Interviewer: The target is a diamine N-acetyltransferase from Cytophagales: MSLLLHGTDIALRPATRQDRHPIFEWLAHSDLTPLMLGPPTFPENPAPTWVEFVHDYAASYFDDTAPLQGRCFVIERNGEAIGQINYNAIDPERRATELDIWLAHSRHAGKGYGPDAIQTLCTYLAETFGCRDVYLAPSRRNAGAVRAYAKAGFAETPEAPPWFVPDYPDTVVMVKRLLP

The starting minibinder is: MLRLRLRFDGVENTIEFPDAPPFDIEVERFDDPDVPEEVSVVTLKTDEGVRKAFVTYDPENGLKARFRRSRQRAR

Predicted complex (target, then binder):
């Protein structure tokens, strides 16, 4: 996959191996890290190490070798990398996946870039893979993220697919329906 | 129940932990071009949840383990 996905104010560039470490740093060592990982998991369950991150986001997320197993994209605005968004393995029976998203710095937050990136990737998933449902599972403590996902068309759901494993004890499972 | 079997000079000894919760254990070698050190991932599945340990071996310092709750989304 070599194509650029165009949103309204951002673009999604398929991530390469050179992006792997910067993407990790935004998750583990940025000013947004405490918000994303906060209590009760953080600080008792610290930010991931490089090895843990690489285990969670395999090398195939950073090339075109296994597109059905997940893929990372760099969120770009005016040529600047401002964050990342990925989908994970696609459930072929349910035609469903989940997303992870994080920005590089808090200065990019609150400007509509997250919802723009989410919508852009969801359109791609529907058109390319026939994906029907997309899930997100933020911590309830991250009210900004929950509100942003609602603005992007996600709704809270009591039911998650059997393969879904929440990261947080206070997880809100949210779903966006892409196809009827 | 956890049961640990130890062998010393051909003699087998068993240590039992009858109060341990039921569990399954899974060990995999982790191989990635961006992780040069040798890493094994030990997954412990219990009725209380899943935990992972990332075990590295350093010839000078021996085995090191770091236990974390898994971030495995959908897997």
């Amino acid at each position: 996959m070599s194509l650029l996905l165009h949103g309204t104010d951002i673009a999604l560039r398929p991530a390469t191996r050179q992006d792997r470490h910067p993407i990790f740093e935004w998750l583990a060592h940025s000013d947004l890290t405490p918000l994303m990982l906060g209590p009760p998991t953080f600080p008792e369950n610290p930010a991931p190490t490089w090895v843990e991150f690489v285990h969670d986001y395999a090398a195939s997320y950073f090339d075109d070798t296994a597109p059905l197993q997940g893929r990372c994209f760099v969120i770009e605005r005016n040529g600047e990398a401002i964050g990342q968004i990925n989908y994970n393995a696609i459930d072929p029976e349910r035609r469903a996946t989940e997303l992870d998203i994080w920005l590089a710095h808090s200065r990019h937050a609150g400007k509509g870039y997250g919802p723009d990136a989410i919508q852009t990737l969801c359109t791609y998933l529907a058109e390319t893979f026939g994906c029907r449902d997309v899930y997100l599972a933020p911590s309830r403590r991250n009210a900004g993220a929950v509100r942003a996902y609602a603005k992007a068309g996600f709704a809270e759901t009591p039911e998650a697919p059997p393969w879904f494993v929440p990261d947080y004890p206070d997880t809100v499972v949210m779903v966006k329906r892409l196809l009827p | 129940m956890l049961r640990l079997r130890l062998r010393f000079d051909g003699v087998e000894n068993t240590i039992e932990f009858p109060d341990a919760p039921p569990f399954d254990i899974e060990v995999e070698r982790f191989d990635d071009p961006d992780v040069p050190e040798e890493v094994s991932v030990v997954t412990l599945k219990t009725d209380e949840g899943v935990r992972k340990a990332f075990v590295t071996y350093d010839p000078e310092n021996g085995l090191k383990a770091r236990f974390r709750r898994s971030r495995q989304r959908a897997r």

Every structure and outcome here is a computed view of the interface, not a laboratory measurement.

Should the first mutant, with binder substitutions R73Q and A74W, bind worse than the starting design?

Designer: No, it is predicted to bind about as well. The binder's Arg73 rests against target Tyr57 and Glu98, whereas Gln73 finds no lasting partner. Next door, Ala74 only grazes target Glu98, but the larger Trp74 reaches Leu27, Leu37, Pro48 and Asp56. The gain may offset the loss. The starting design remains the running best.

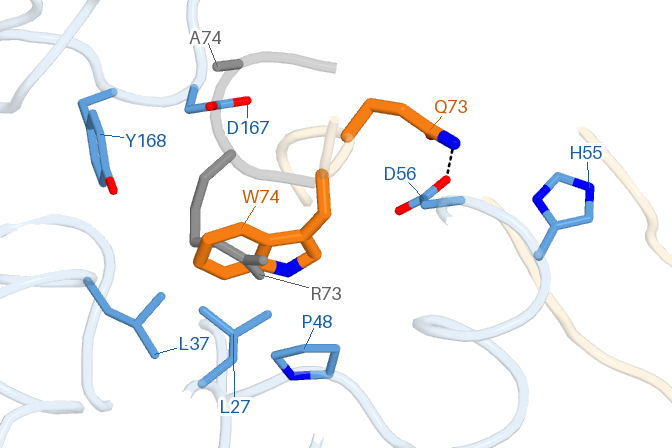
R73Q and A74W near target Leu27, Leu37, Pro48 and Asp56, with the old binder overlaid on the new pose, old side chains gray, new ones orange and target residues blue. The close-ups each come from a single predicted structure, whose polar contacts are dashed; the text follows the consensus of the predictions, so the two can differ.

Interviewer: Evaluate V35A with F54G: better, worse or equivalent?

Designer: Worse, by prediction. The binder's loop residue Val35 covers target Val51 and Val54, while its strand residue Phe54 lies against Val51, Glu52 and His55 of the same target helix. The mutant cannot be placed reliably, but shrinking both side chains plausibly strips away hydrophobic packing.

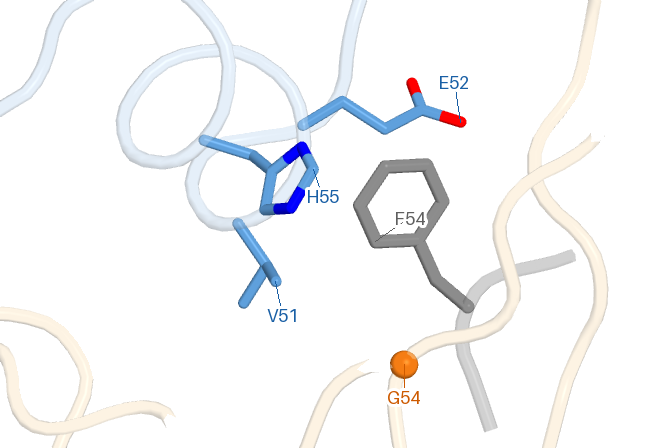
F54G beside target Val51, Glu52 and His55.

Interviewer: Would D32I with R71Y be a stronger or weaker candidate?

Designer: Much weaker, the prediction suggests. Both binder loop residues form salt bridges, Asp32 with target Arg20 and Arg71 with target Asp167. Neutral replacements cannot keep those charge pairs, which may explain the drop, although the mutant has no trustworthy pose to inspect.

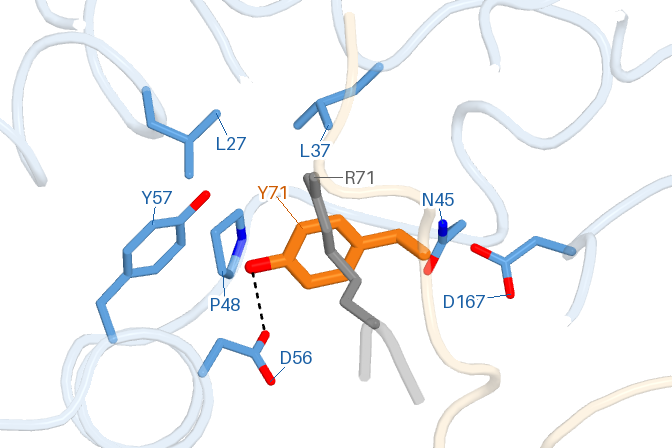
R71Y with target Asp56, Tyr57 and Asp167.

Interviewer: What happens when the binder carries F30Q and D34W?

Designer: Predicted binding deteriorates sharply. In the binder's loop, Phe30 covers target Val51, Val54 and His55. Asp34 pairs with target Arg17 and Arg20, and its backbone hydrogen bonds to Trp50. The new contacts are uncertain, but a polar amide seems ill suited to the valines, as does a bulky neutral ring to the salt bridge site.

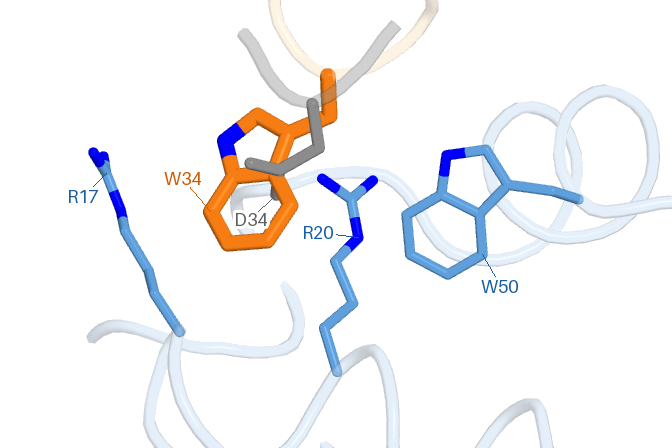
D34W beside target Arg17, Arg20 and Trp50.

Interviewer: Does F67Y with Q72L hurt or help?

Designer: Neither, as modelled, so the running best stands. Binder strand position 67 makes no persistent target contact with either ring. Loop residue Gln72 skims target Asp56 and Val165, and Leu72 skims Leu27, Leu37, Pro48 and Asp56. Binder Arg66 adds packing against target Glu52, but these changes apparently amount to little.

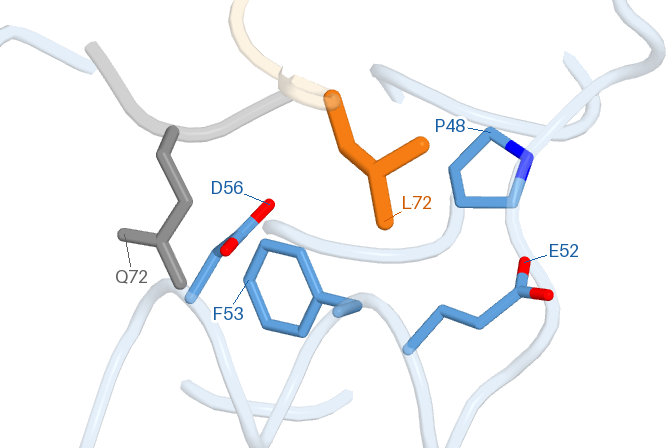
Q72L near target Pro48, Glu52, Phe53 and Asp56, with the old binder overlaid on the new pose.

Interviewer: How does predicted affinity change with R69F?

Designer: Predicted affinity rises, and this mutant becomes the running best. The contacts do not explain why: Arg69, on a binder strand, only brushes target Asn45, and Phe69 has no consistent contact with the target.

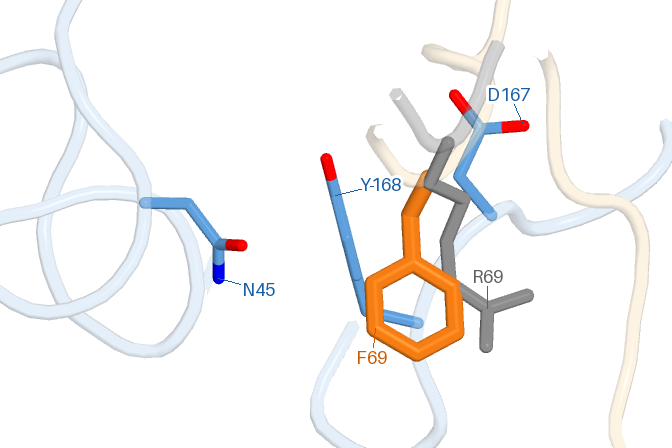
R69F with target Asn45, Asp167 and Tyr168.

Interviewer: Should adding D32Y and F54W make binding worse than in that running best?

Designer: Yes, it is expected to be far worse. Binder Asp32 pairs with target Arg20 and touches Val54, while binder Phe54 sits against target Glu52 and His55. Tyrosine removes the charge, and tryptophan may crowd the helix, but no dependable pose emerges. Both mutants replacing Asp32 fare badly, though each carries a second substitution.

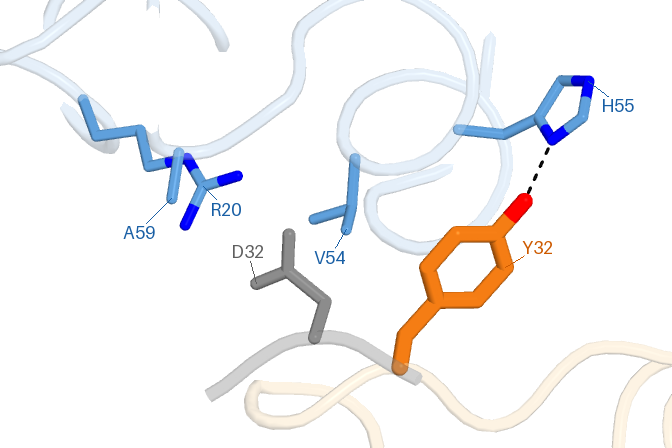
D32Y near target Arg20, Val54 and His55.

Interviewer: Is D34R better, worse or equivalent?

Designer: A worse binder, according to the prediction. Binder Asp34 forms salt bridges with target Arg17 and Arg20, whereas Arg34 puts a positive charge beside them. Binder Asp32 also loses its bridge to Arg20. New packing of binder Val50 on target Val165, and binder Phe69 on target Asn45, apparently cannot compensate. As a lone substitution, this argues that the site favors negative charge.

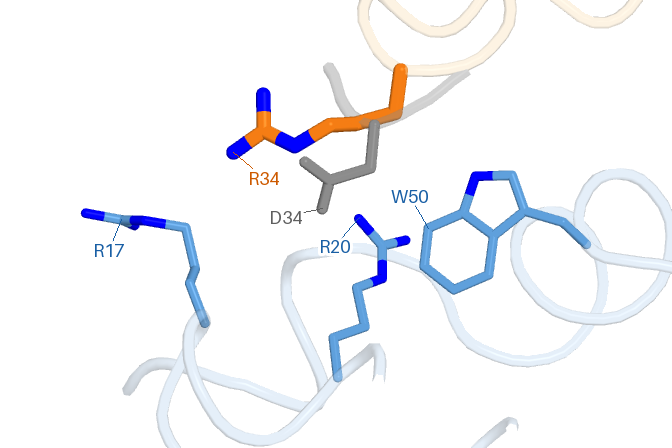
D34R beside target Arg17, Arg20 and Trp50.

Interviewer: Would F54L with R66F make a stronger or weaker candidate?

Designer: Weaker, as computed. On the binder's strands, Leu54 keeps contact with target Glu52 and His55 and adds Val51. Phe66 lies against target Thr49 and Glu52, but lacks arginine's salt bridge to Glu52 and hydrogen bond to the Ala47 backbone. Binder Glu28 also loses its hydrogen bond to target His55, and binder Asp34 its packing against Trp50. Nonpolar contact seems a poor exchange for those polar links.

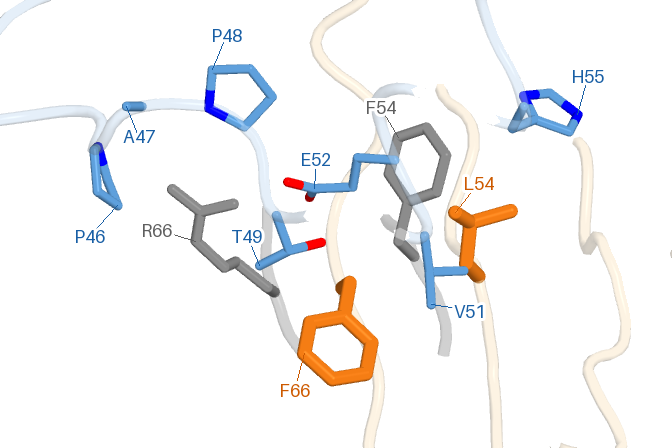
F54L and R66F near target Ala47, Thr49, Val51, Glu52 and His55.

Interviewer: What happens to binding with S70G and Q72V?

Designer: Predicted binding improves, and both join the running best. The pose shifts. Where binder Gln72 only grazes target Val165, Val72 nestles among Pro48, Glu52, Phe53, Asp56 and Tyr57, its backbone hydrogen bonding to the last two. Binder Lys52 gains a hydrogen bond to target His55 and a salt bridge to Asp56, while binder Arg68 loses its bridge to Asp56.

Binder Gly70 brushes target Asp167, as serine does, and also Asp56. Its flexibility may let the loop seat the compact valine in this partly hydrophobic patch, but neither substitution is tested alone.

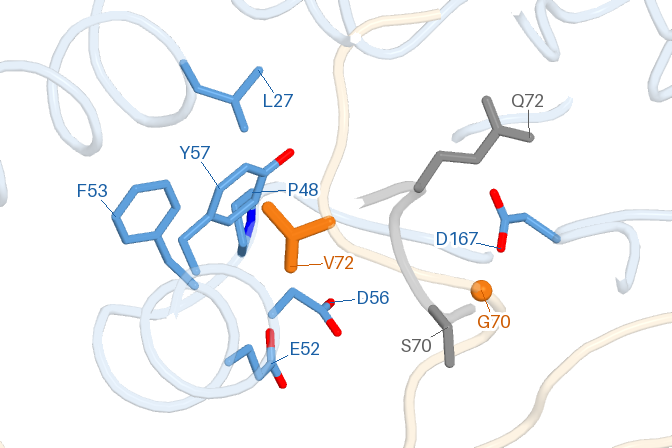
S70G and Q72V near target Pro48, Phe53, Asp56, Tyr57 and Asp167, with the old binder overlaid on the new pose.

Interviewer: Do K52N and R73Y together hurt or help?

Designer: They hurt predicted binding badly. On the binder's strand, the shorter, neutral Asn52 gives up lysine's links to target His55 and Asp56, and hardly reaches His55. Binder Arg73 now forms salt bridges with target Glu98 and Asp100; Tyr73 instead leans on Asp100 and Ala137 and hydrogen bonds to the latter's backbone. Removing positive charges that face an acidic surface is the likely cost.

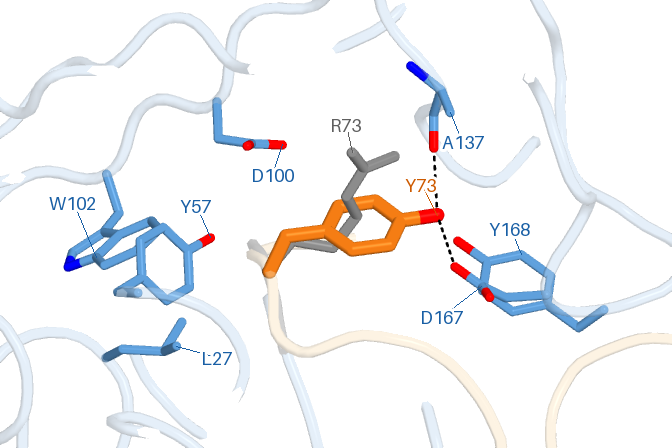
R73Y near target Asp100, Trp102 and Ala137.

Interviewer: Describe the change in predicted affinity from A74Y.

Designer: Predicted affinity falls steeply. The binder's Ala74 fits against target Met36 and Trp102. Tyr74 retains only Met36, and binder Arg75 loses contact with target Phe42. A large ring seems to fit poorly in this pose. Tryptophan is tolerated here in the first mutant, but that comes before the pose shift, accompanies R73Q and occupies another patch.

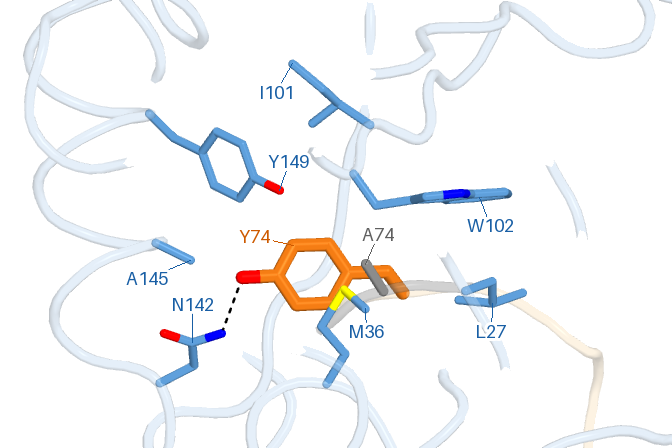
A74Y near target Met36 and Trp102.

Interviewer: Should V55F with F67K bind worse than the running best?

Designer: No, it is predicted to bind better, and both substitutions are carried forward. Neither binder strand position holds a steady target contact before or after. Elsewhere, binder Phe30 loses packing against target Val51, and binder Arg66 against target Glu52, so the contacts leave the gain unexplained.

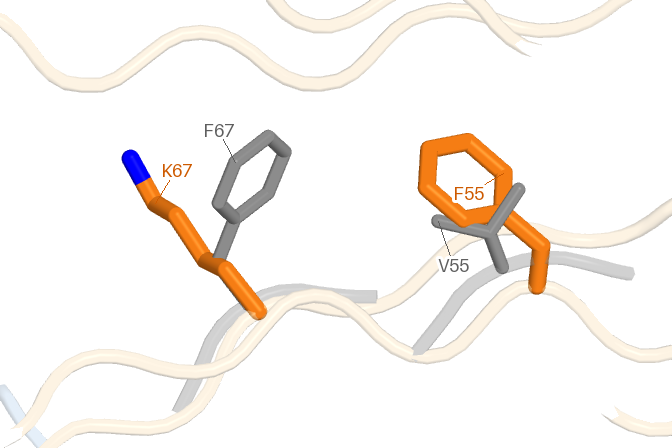
V55F and F67K, with no target residue close enough to draw.

Interviewer: How does G49A with R73Y rate: better, worse or equivalent?

Designer: Far worse in the prediction. Binder strand position 49 just skims target Val165 and Pro166 either way. Binder Tyr73 contacts target Asp56, Tyr57, Asp100 and Trp102, but forfeits arginine's salt bridges to Glu98, Asp100 and Asp167. Binder Arg71 picks up Glu98 and Asp167 while letting go of Asp56 and Tyr61. R73Y is thus shared by two large drops, which suggests the charge matters without isolating it.

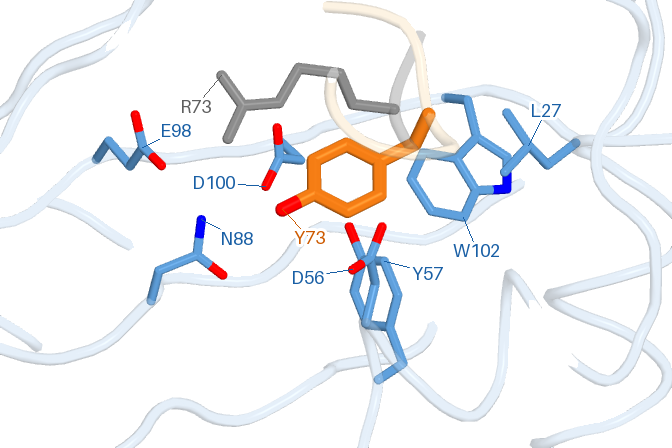
R73Y among target Asp56, Tyr57, Glu98, Asp100 and Trp102.

Interviewer: Would F69N be a stronger or weaker candidate?

Designer: Neither; modelled binding is equivalent, and Phe69 stays. Its backbone hydrogen bonds to target Asn45, which binder Asn69 touches only lightly. The ring looks dispensable, so the earlier gain from R69F may owe more to removing arginine than to adding phenylalanine.

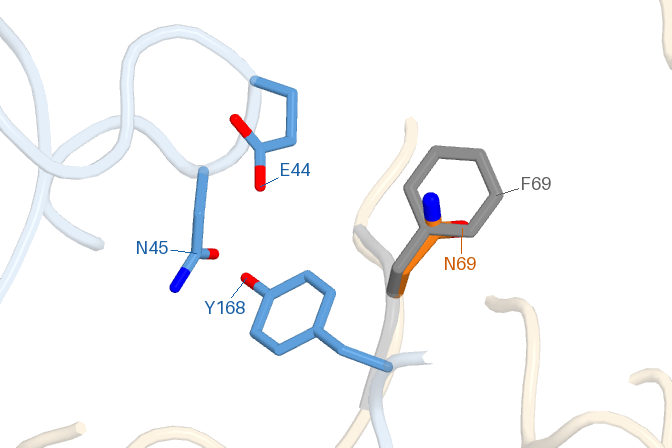
F69N near target Glu44, Asn45 and Tyr168.

Interviewer: What happens when the binder carries V41S and V72K?

Designer: Binding is expected to deteriorate greatly. Binder strand residue Val41 rests on target His55, and Val72 fills the patch around target Pro48, Phe53 and Tyr57. The mutant has no reliable placement. Serine probably offers less packing, and a long, charged lysine may fit the valine's site badly, but their effects cannot be separated.

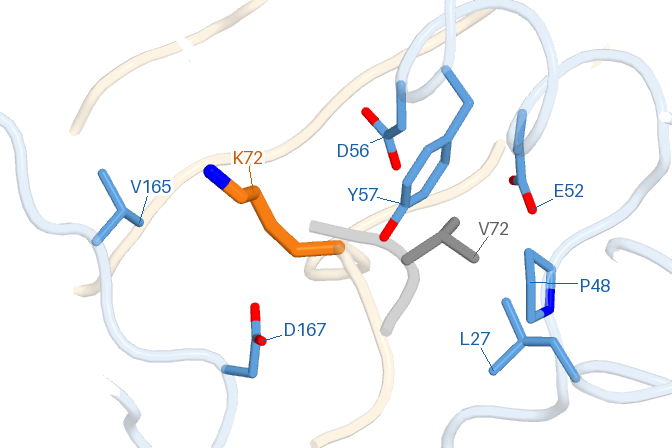
V72K near target Pro48, Glu52, Asp56 and Tyr57.

Interviewer: Which design is best overall?

Designer: The one carrying V55F, F67K, R69F, S70G and Q72V. It is predicted to bind far better than the start, with a confidently modelled interface. Its sequence is: MLRLRLRFDGVENTIEFPDAPPFDIEVERFDDPDVPEEVSVVTLKTDEGVRKAFFTYDPENGLKARKRFGRVRAR

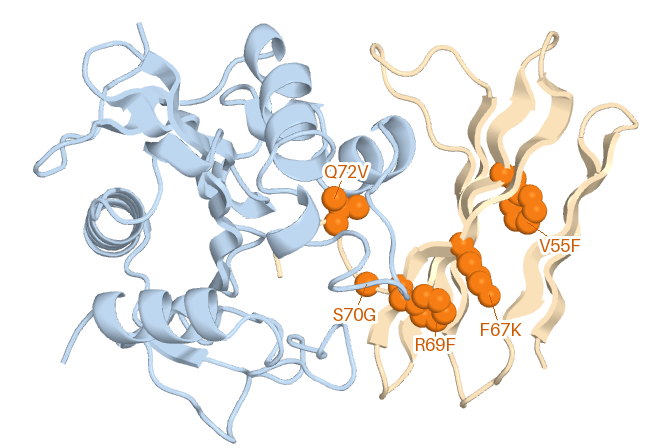
The final complex, with the target pale blue, the binder pale orange and side chains that differ from the start as orange spheres.

Interviewer: What does this target want from a binder?

Designer: The predictions favor matched charges around hydrophobic packing. Acidic side chains at binder positions 32 and 34 meet target Arg17 and Arg20. The binder's Lys52, Arg66 and Arg68 pair with target Asp56 or Glu52, while its Arg71 and Arg73 engage the acidic cluster of Glu98, Asp100 and Asp167.

The binder's nonpolar Phe30, Val35, Val39, Val41 and Phe54 cover the target helix around Val51, Val54 and His55. In the binder's tail, the favored combination is flexible Gly70, compact hydrophobic Val72 and small Ala74. Phe55, Lys67 and Phe69 come with predicted gains that their contacts do not explain.

The predictions disfavor reversing the charge at 34 and placing tyrosine at 74 in the shifted pose. Paired substitutions also caution against trading salt bridges for aromatic bulk, or making the helix-covering residues tiny or polar.